The target was a MoaD/ThiS family protein from Clostridia.

Target sequence: MQRVWVKVLFWEVEEELRGGTWLTVPAGATLADLFHVMVGRYPRFAAAVEGNPRLVLAMVDGVVRPDLRYKLAPDVRVVFYPALAGG

Starting minibinder: EKLLEVEGVKLDPSEYKNDFILLIVKREKDDKGNEYLKATLYVYDAKKRKLTYVGEELEANENDPKEMKKFKKKVKKEIKKHQGGLPVQSVFID

Modelled complex:
């Protein structure tokens, strides 16, 4: 198990997600794994993103990571925000 | 290990094989507490690994539906000016 800090921007979600909180995820977890953990734990987040990982993008420690298969190191800070359709 | 940085947004060039349009949307507050969205456009040149500013900064009061409608139209228009089939990558910043 490892912990990651996660914050969500823009959407009306649970207060602790808007301010940022520490979550525990399996070692070697990806951004996608974190997303699904959050969908399972946070009903307002789940409703906002419709359980759909295509609706989110992420930064990890301030760096945009466009591929949700990105593996998370311990103690990283993740920010999820809305994906805008491009192209 | 060389990151690109513009307006506080960091990009890892190894994540990108092709050119794209970067749309940065930043939420700001004025002195009176009004919340605004500001949009800035860059083009990423994958061969040069360089971001170039390509549009005028667009803004809207987030709480004004008429301003937001115009903002969305202007953003689409600016993207279309520079889109030769390029995908758009967006980033939101508080």
């Amino acid at each position: 198990m490892q912990r990651v800090w996660v914050k969500v921007l823009f959407w009306e979600v649970e207060e602790e997600l808007r301010g940022g909180t520490w979550l525990t995820v399996p070692a070697g977890a990806t951004l996608a794994d974190l997303f699904h953990v959050m969908v399972g734990r946070y009903p307002r987040f789940a409703a906002a993103v419709e359980g759909n990982p295509r609706l989110v993008l992420a930064m990890v420690d301030g760096v945009v990571r466009p591929d949700l298969r990105y593996k998370l190191a311990p103690d990283v800070r993740v920010v999820f925000y809305p994906a805008l359709a491009g192209g | 290990e060389k990151l690109l940085e513009v307006e506080g947004v960091k990009l890892d060039p190894s994540e990108y094989k092709n050119d794209f349009i970067l749309l940065i949307v930043k939420r700001e507050k004025d002195d009176k507490g009004n919340e605004y969205l500001k949009a800035t456009l860059y083009v990423y040149d994958a061969k040069k690994r360089k971001l170039t500013y390509v549009g005028e900064e667009l803004e809207a009061n987030e709480n004004d539906p008429k301003e937001m409608k115009k903002f969305k139209k202007k953003v689409k228009k600016e993207i279309k000016k520079h889109q030769g089939g390029l995908p758009v990558q967006s980033v939101f910043i508080d």

All structures and binding changes described here were predicted by computer, not measured.

## Round 1: L3Y

In the L3Y variant, predicted binding was about as strong as in the starting design, the first template. The binder's loop residue L3 had packed on the target's V63. Tyrosine kept that contact and added a hydrogen bond to the target's R65, but with no clear benefit, and the swap was not kept.

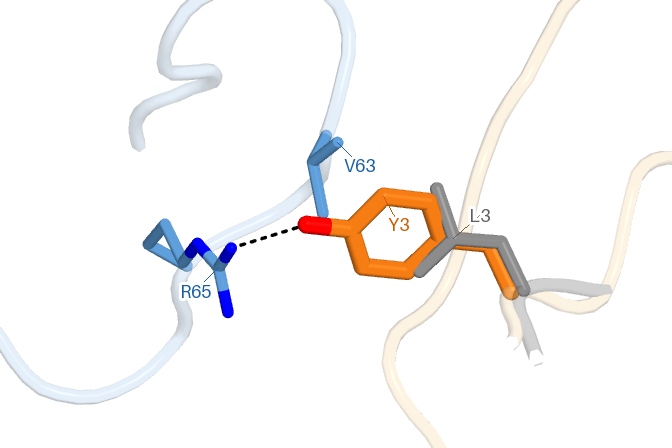
L3Y beside the target's V63 and R65, with the old side chain gray, the new one orange and target residues blue. The close-ups each come from a single predicted structure, whose polar contacts are dashed; the text follows the consensus of the predictions, so the two can differ.

## Round 2: S90V

With S90V, the binder was predicted to bind less avidly. S90, in strand 7, had packed on the target's L84 and hydrogen-bonded to its backbone, while its own backbone bonded to the target's Y81. The variant could not be placed reliably, perhaps because valine lacks the hydroxyl that engaged L84.

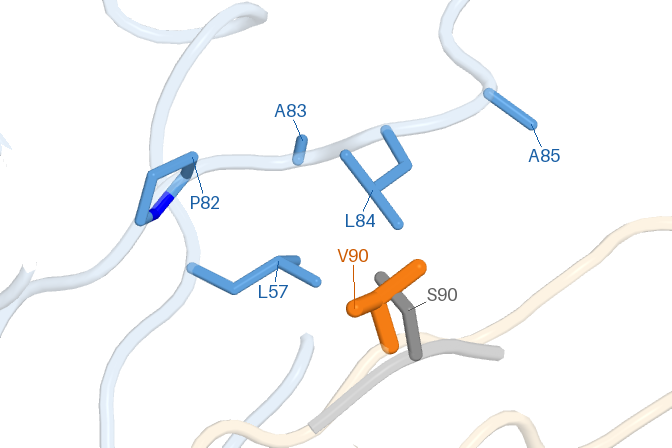
S90V with the target's L57 and P82 through A85.

## Round 3: K10Q

The K10Q variant's computed binding was judged equivalent to the template's, and lysine stayed. In strand 2, glutamine preserved the packing on the target's V63 and the backbone pairing with V64, and added a backbone bond to G62. Elsewhere, the binder's F92 reached the target's L9, while its L3 left V63. Backbone bonds need no particular side chain, which may explain the tolerance.

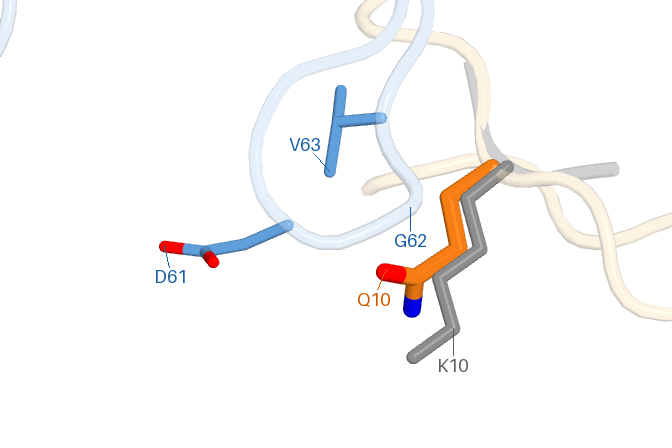
K10Q with the target's D61, G62 and V63.

## Round 4: Y16L

Given Y16L, the variant was expected to fall far short of the template. The binder's loop residue Y16 had rested on the target's P66, and with leucine no dependable complex emerged. Aromatic rings stack well on proline, although the ring may also have supported the binder's own loop.

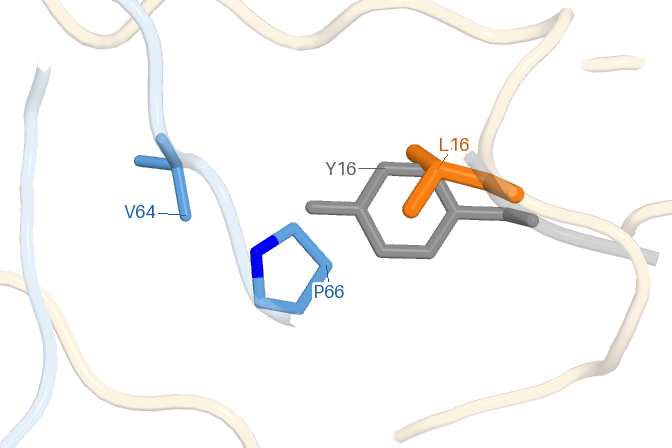
Y16L with the target's V64 and P66.

## Round 5: P87A

The P87A mutant was predicted to bind much as the template did, and was not adopted. Neither proline nor alanine at this binder loop position touched the target consistently, so there was probably little to gain or lose.

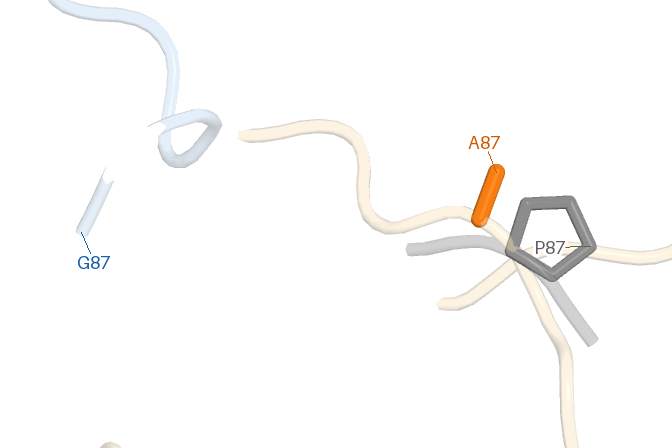
P87A near the target's G87.

## Round 6: E15F/Q83L/S90V

With E15F/Q83L/S90V in place, the binder greatly underperformed the template in predicted binding, and its placement was uncertain. The binder's E15 had formed a salt bridge with the target's R65 and packed on P66, whereas Q83, in the helix, had no lasting contact. Phenylalanine removed the bridging charge, which may have compounded the harm seen with S90V alone.

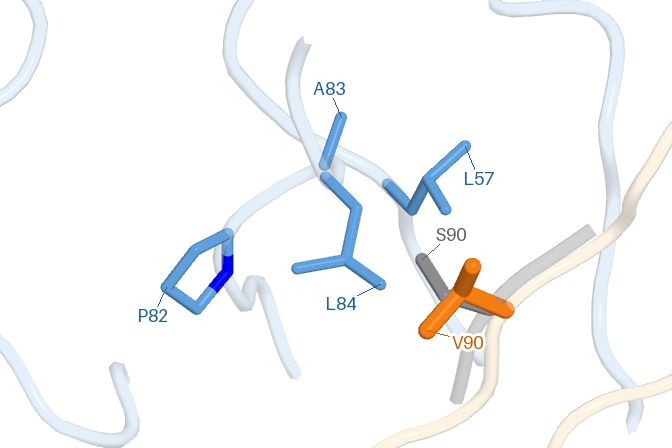
S90V with the target's L57, P82, A83 and L84.

## Round 7: L11Y/E15Q/D94M

In the L11Y/E15Q/D94M variant, the modelled association was far weaker than in the template, with no trustworthy arrangement of the two chains. The binder's L11, in strand 2, had packed on the target's V64, and its terminal D94 on L9. Tyrosine might have crowded V64, and neutral glutamine could not reproduce the salt bridge to R65, but no swap could be singled out.

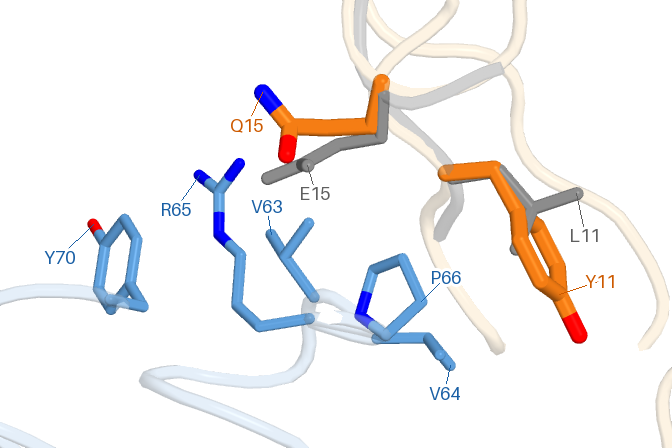
E15Q and L11Y with the target's V63 through P66 and Y70.

## Round 8: V88W/Q89F/V91L

With V88W/Q89F/V91L, the binder was expected to bind about as before, so the template stood. All three lay in strand 7. V88 had only grazed the target's tail, whereas tryptophan packed on L84, A85 and G86 and paired with the G86 backbone. Position 89 remained peripheral, and L91 kept valine's contacts with the target's V64 and Y81.

The binder's V9 and L37 gained packing on the target's M59 and F10, respectively, and S90 gained a backbone bond to L84. However, S90 lost its packing there, and both S90 and F92 lost contact with the target's Y81. Gains and losses may have cancelled.

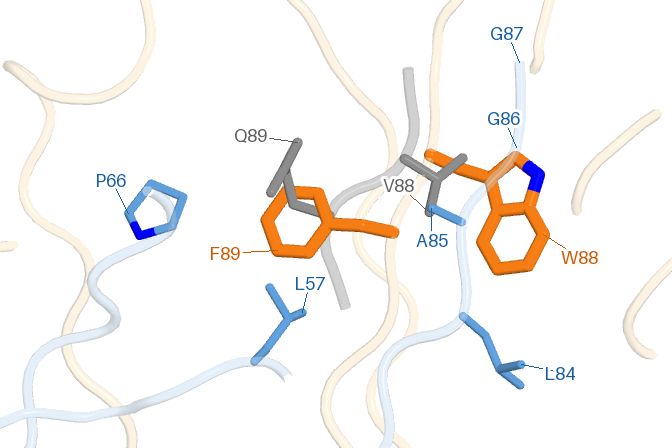
V88W and Q89F with the target's L57, P66 and L84 through G87.

## Round 9: L3K/R27E/D94S

The L3K/R27E/D94S variant's computed binding was judged worse than the template's, and its position on the target was unresolved. The binder's L3, R27 (strand 3) and D94 had packed on the target's V63, F10 and L9, respectively. Lysine and glutamate may have suited the nonpolar V63 and F10 poorly, although D94S could also have contributed.

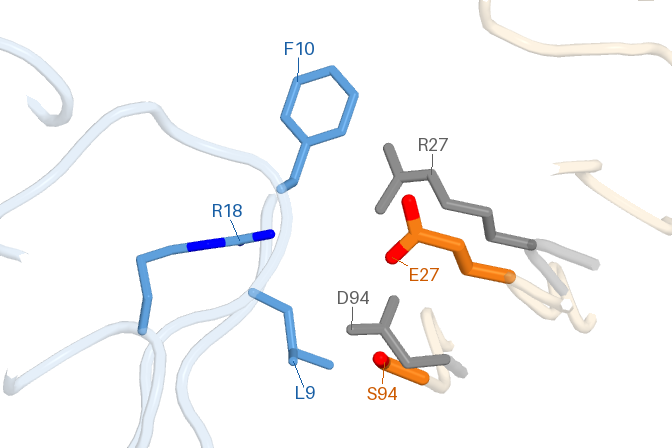
D94S and R27E with the target's L9, F10 and R18.

## Round 10: K10E/D12R/S90A

Given K10E/D12R/S90A, the variant was predicted to fall well below the template, and it yielded no reliable complex. K10E reversed a charge beside the target's V63, D12R replaced a salt-bridge partner of the target's R65 with a like charge, and S90A removed the hydroxyl that bonded to L84. Repulsion and the lost bond were plausible causes, but could not be separated.

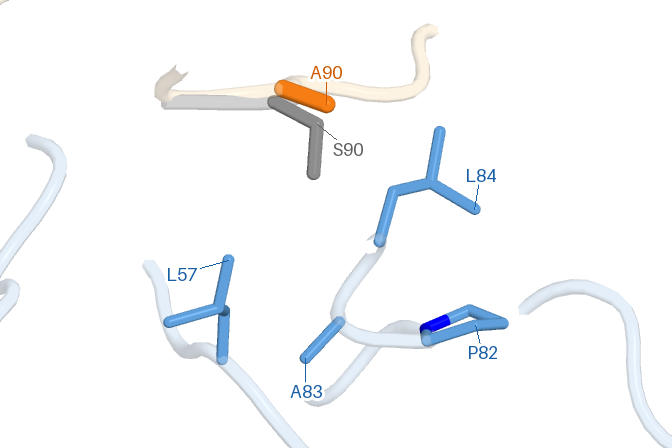
S90A, with the variant overlaid on the earlier design's pose, beside the target's L57, P82, A83 and L84.

## Round 11: V9Y

The V9Y mutant was expected to bind far less avidly than the template, and could not be positioned with confidence. The binder's V9 had only brushed the target's V64, but it adjoined the backbone pairing of strand 2. A bulky ring there may have kept the chains from meeting closely.

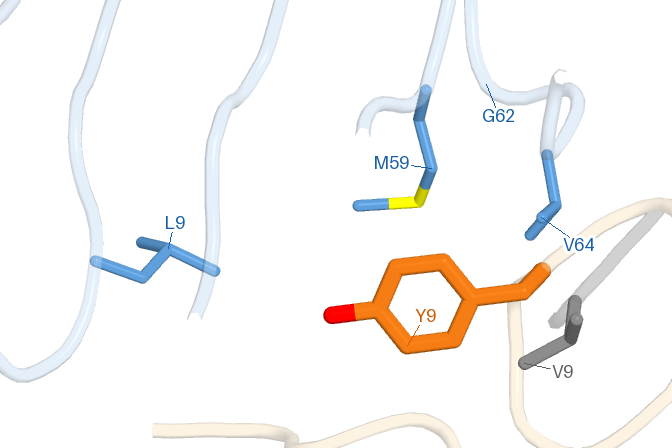
V9Y with the target's L9, M59, G62 and V64.

## Round 12: D12F

With D12F in place, the binder underperformed the template in the prediction, and no convincing complex formed. Phenylalanine could not make the salt bridge that this loop aspartate had formed with the target's R65. As a single swap, it supported the inference that negative charge mattered here.

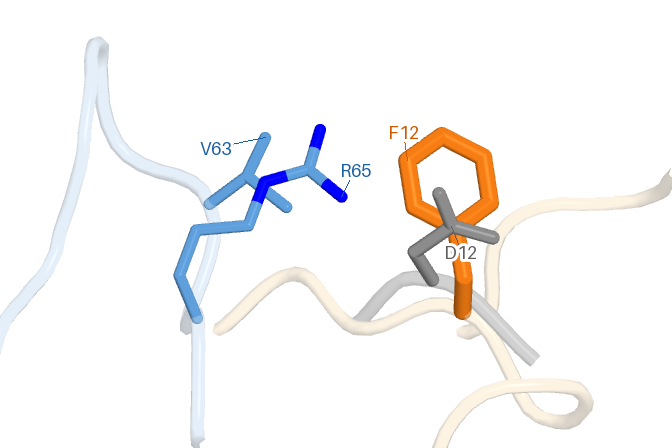
D12F with the target's V63 and R65.

## Round 13: I93T

In the I93T variant, predicted binding was stronger, and it became the new template. The binder's I93, in strand 7, had made no persistent contact, while the smaller, polar threonine lightly touched the target's L9 and M59. The binder's L37 gained packing on the target's F10, and S90 lost its backbone bond to Y81. These small shifts did not clearly explain the gain.

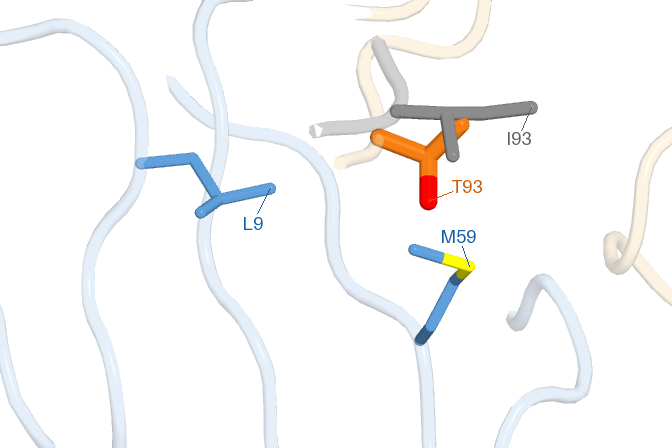
I93T with the target's L9 and M59.

## Round 14: L3Y

With L3Y added to I93T, the binder was predicted to bind more avidly, and the swap was carried forward. Tyrosine again packed on the target's V63 and hydrogen-bonded to R65, while the binder's S90 stopped packing on L84. Unlike in round 1, the leucine being replaced had scarcely reached V63, so tyrosine may have had more to add.

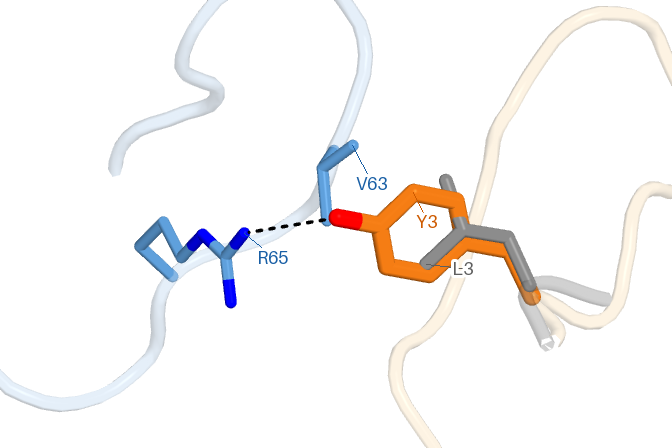
L3Y with the target's V63 and R65.

## Round 15: E78A

The E78A variant's computed binding was judged worse than the template's. Neither side chain at this position in the binder's helix contacted the target steadily, and S90 even regained its packing on the target's L84. The contacts left the decline unexplained.

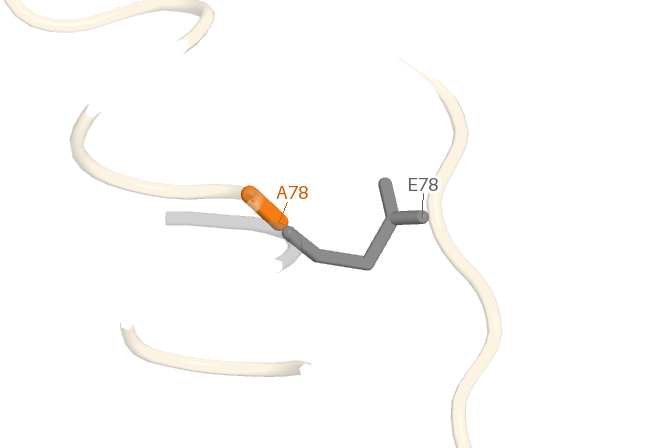
E78A, with no target residue close enough to be drawn.

## Round 16: D94G

Given D94G, the variant was expected to trail the template by a wide margin. In this template, the binder's D94 formed a salt bridge with the target's K7. Glycine made no lasting contact, and the binder's V9 also came off the target's M59. S90 recovered contacts with the target's Y81 and L84, but these apparently could not replace a charged anchor at the chain's end.

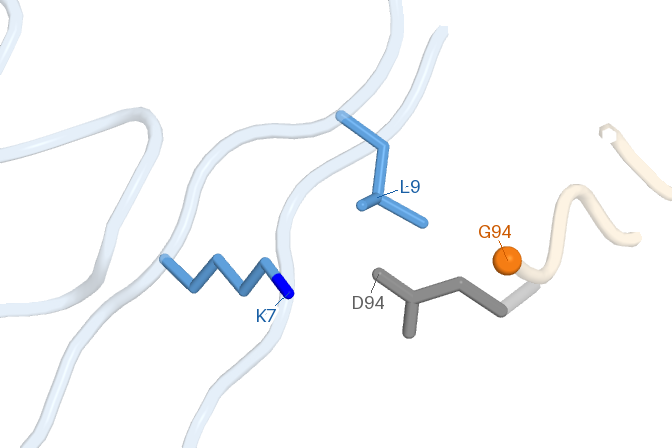
D94G with the target's K7 and L9.

## Round 17: S14K/R27I/V43K

The S14K/R27I/V43K mutant was predicted to bind more avidly, and it replaced the template. Binder positions 14 (a loop) and 43 (strand 4) had no steady target contact before or after. I27 packed on the target's F10 as arginine had, and its hydrocarbon side chain may have suited that ring better. The binder's E35 gained a salt bridge to the target's R18, while Y16 left P66. No single swap could be credited.

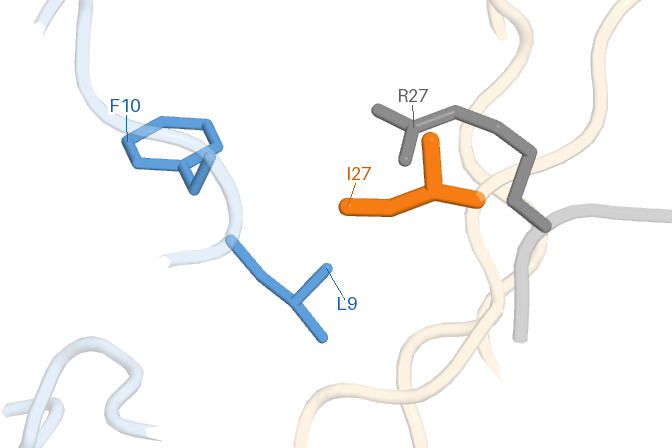
R27I with the target's L9 and F10.

## What the predictions favored

The best design carried L3Y/S14K/R27I/V43K/I93T. Its predicted binding was far better than the starting design's, and its interface was modelled with confidence.

Final sequence: EKYLEVEGVKLDPKEYKNDFILLIVKIEKDDKGNEYLKATLYKYDAKKRKLTYVGEELEANENDPKEMKKFKKKVKKEIKKHQGGLPVQSVFTD

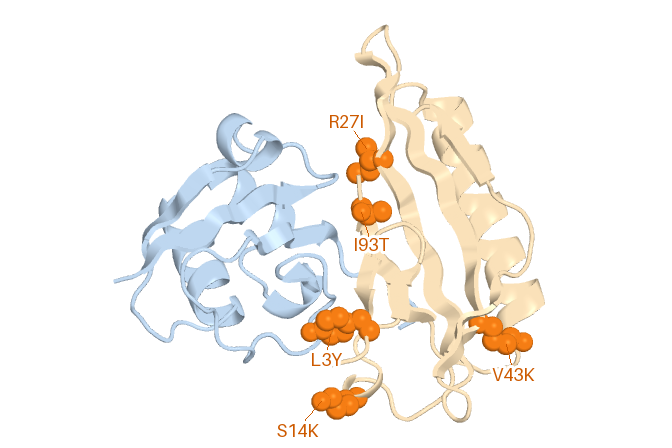
The final complex, with the target pale blue, the binder pale orange and side chains that differ from the start as orange spheres.

The predictions favored a binder that paired its backbone at position 10, whether lysine or glutamine, with the target's G62 and V64. Nonpolar side chains surrounded this pairing: a compact V9 on the target's M59, L11 on V64, V91 on M59, V64 and Y81, F92 on F10, Y81 and P82, and I27 on F10.

Acidic binder residues met the target's positive charges, with D12 and E15 at R65, D94 at K7 and E35 at R18. The hydroxyls of the binder's Y3 and S90 suited the target's R65 and L84 backbone, respectively. Threonine was preferred at binder position 93, and Y3 helped only once it was present.

The predictions argued against a bulky ring at binder position 9 and against replacing D12, S90 or D94 with side chains unable to make their polar bonds. Y16 and E78 also appeared worth keeping, although neither steadily touched the target in the final complex. Extra bulk toward the target's tail brought no net predicted gain.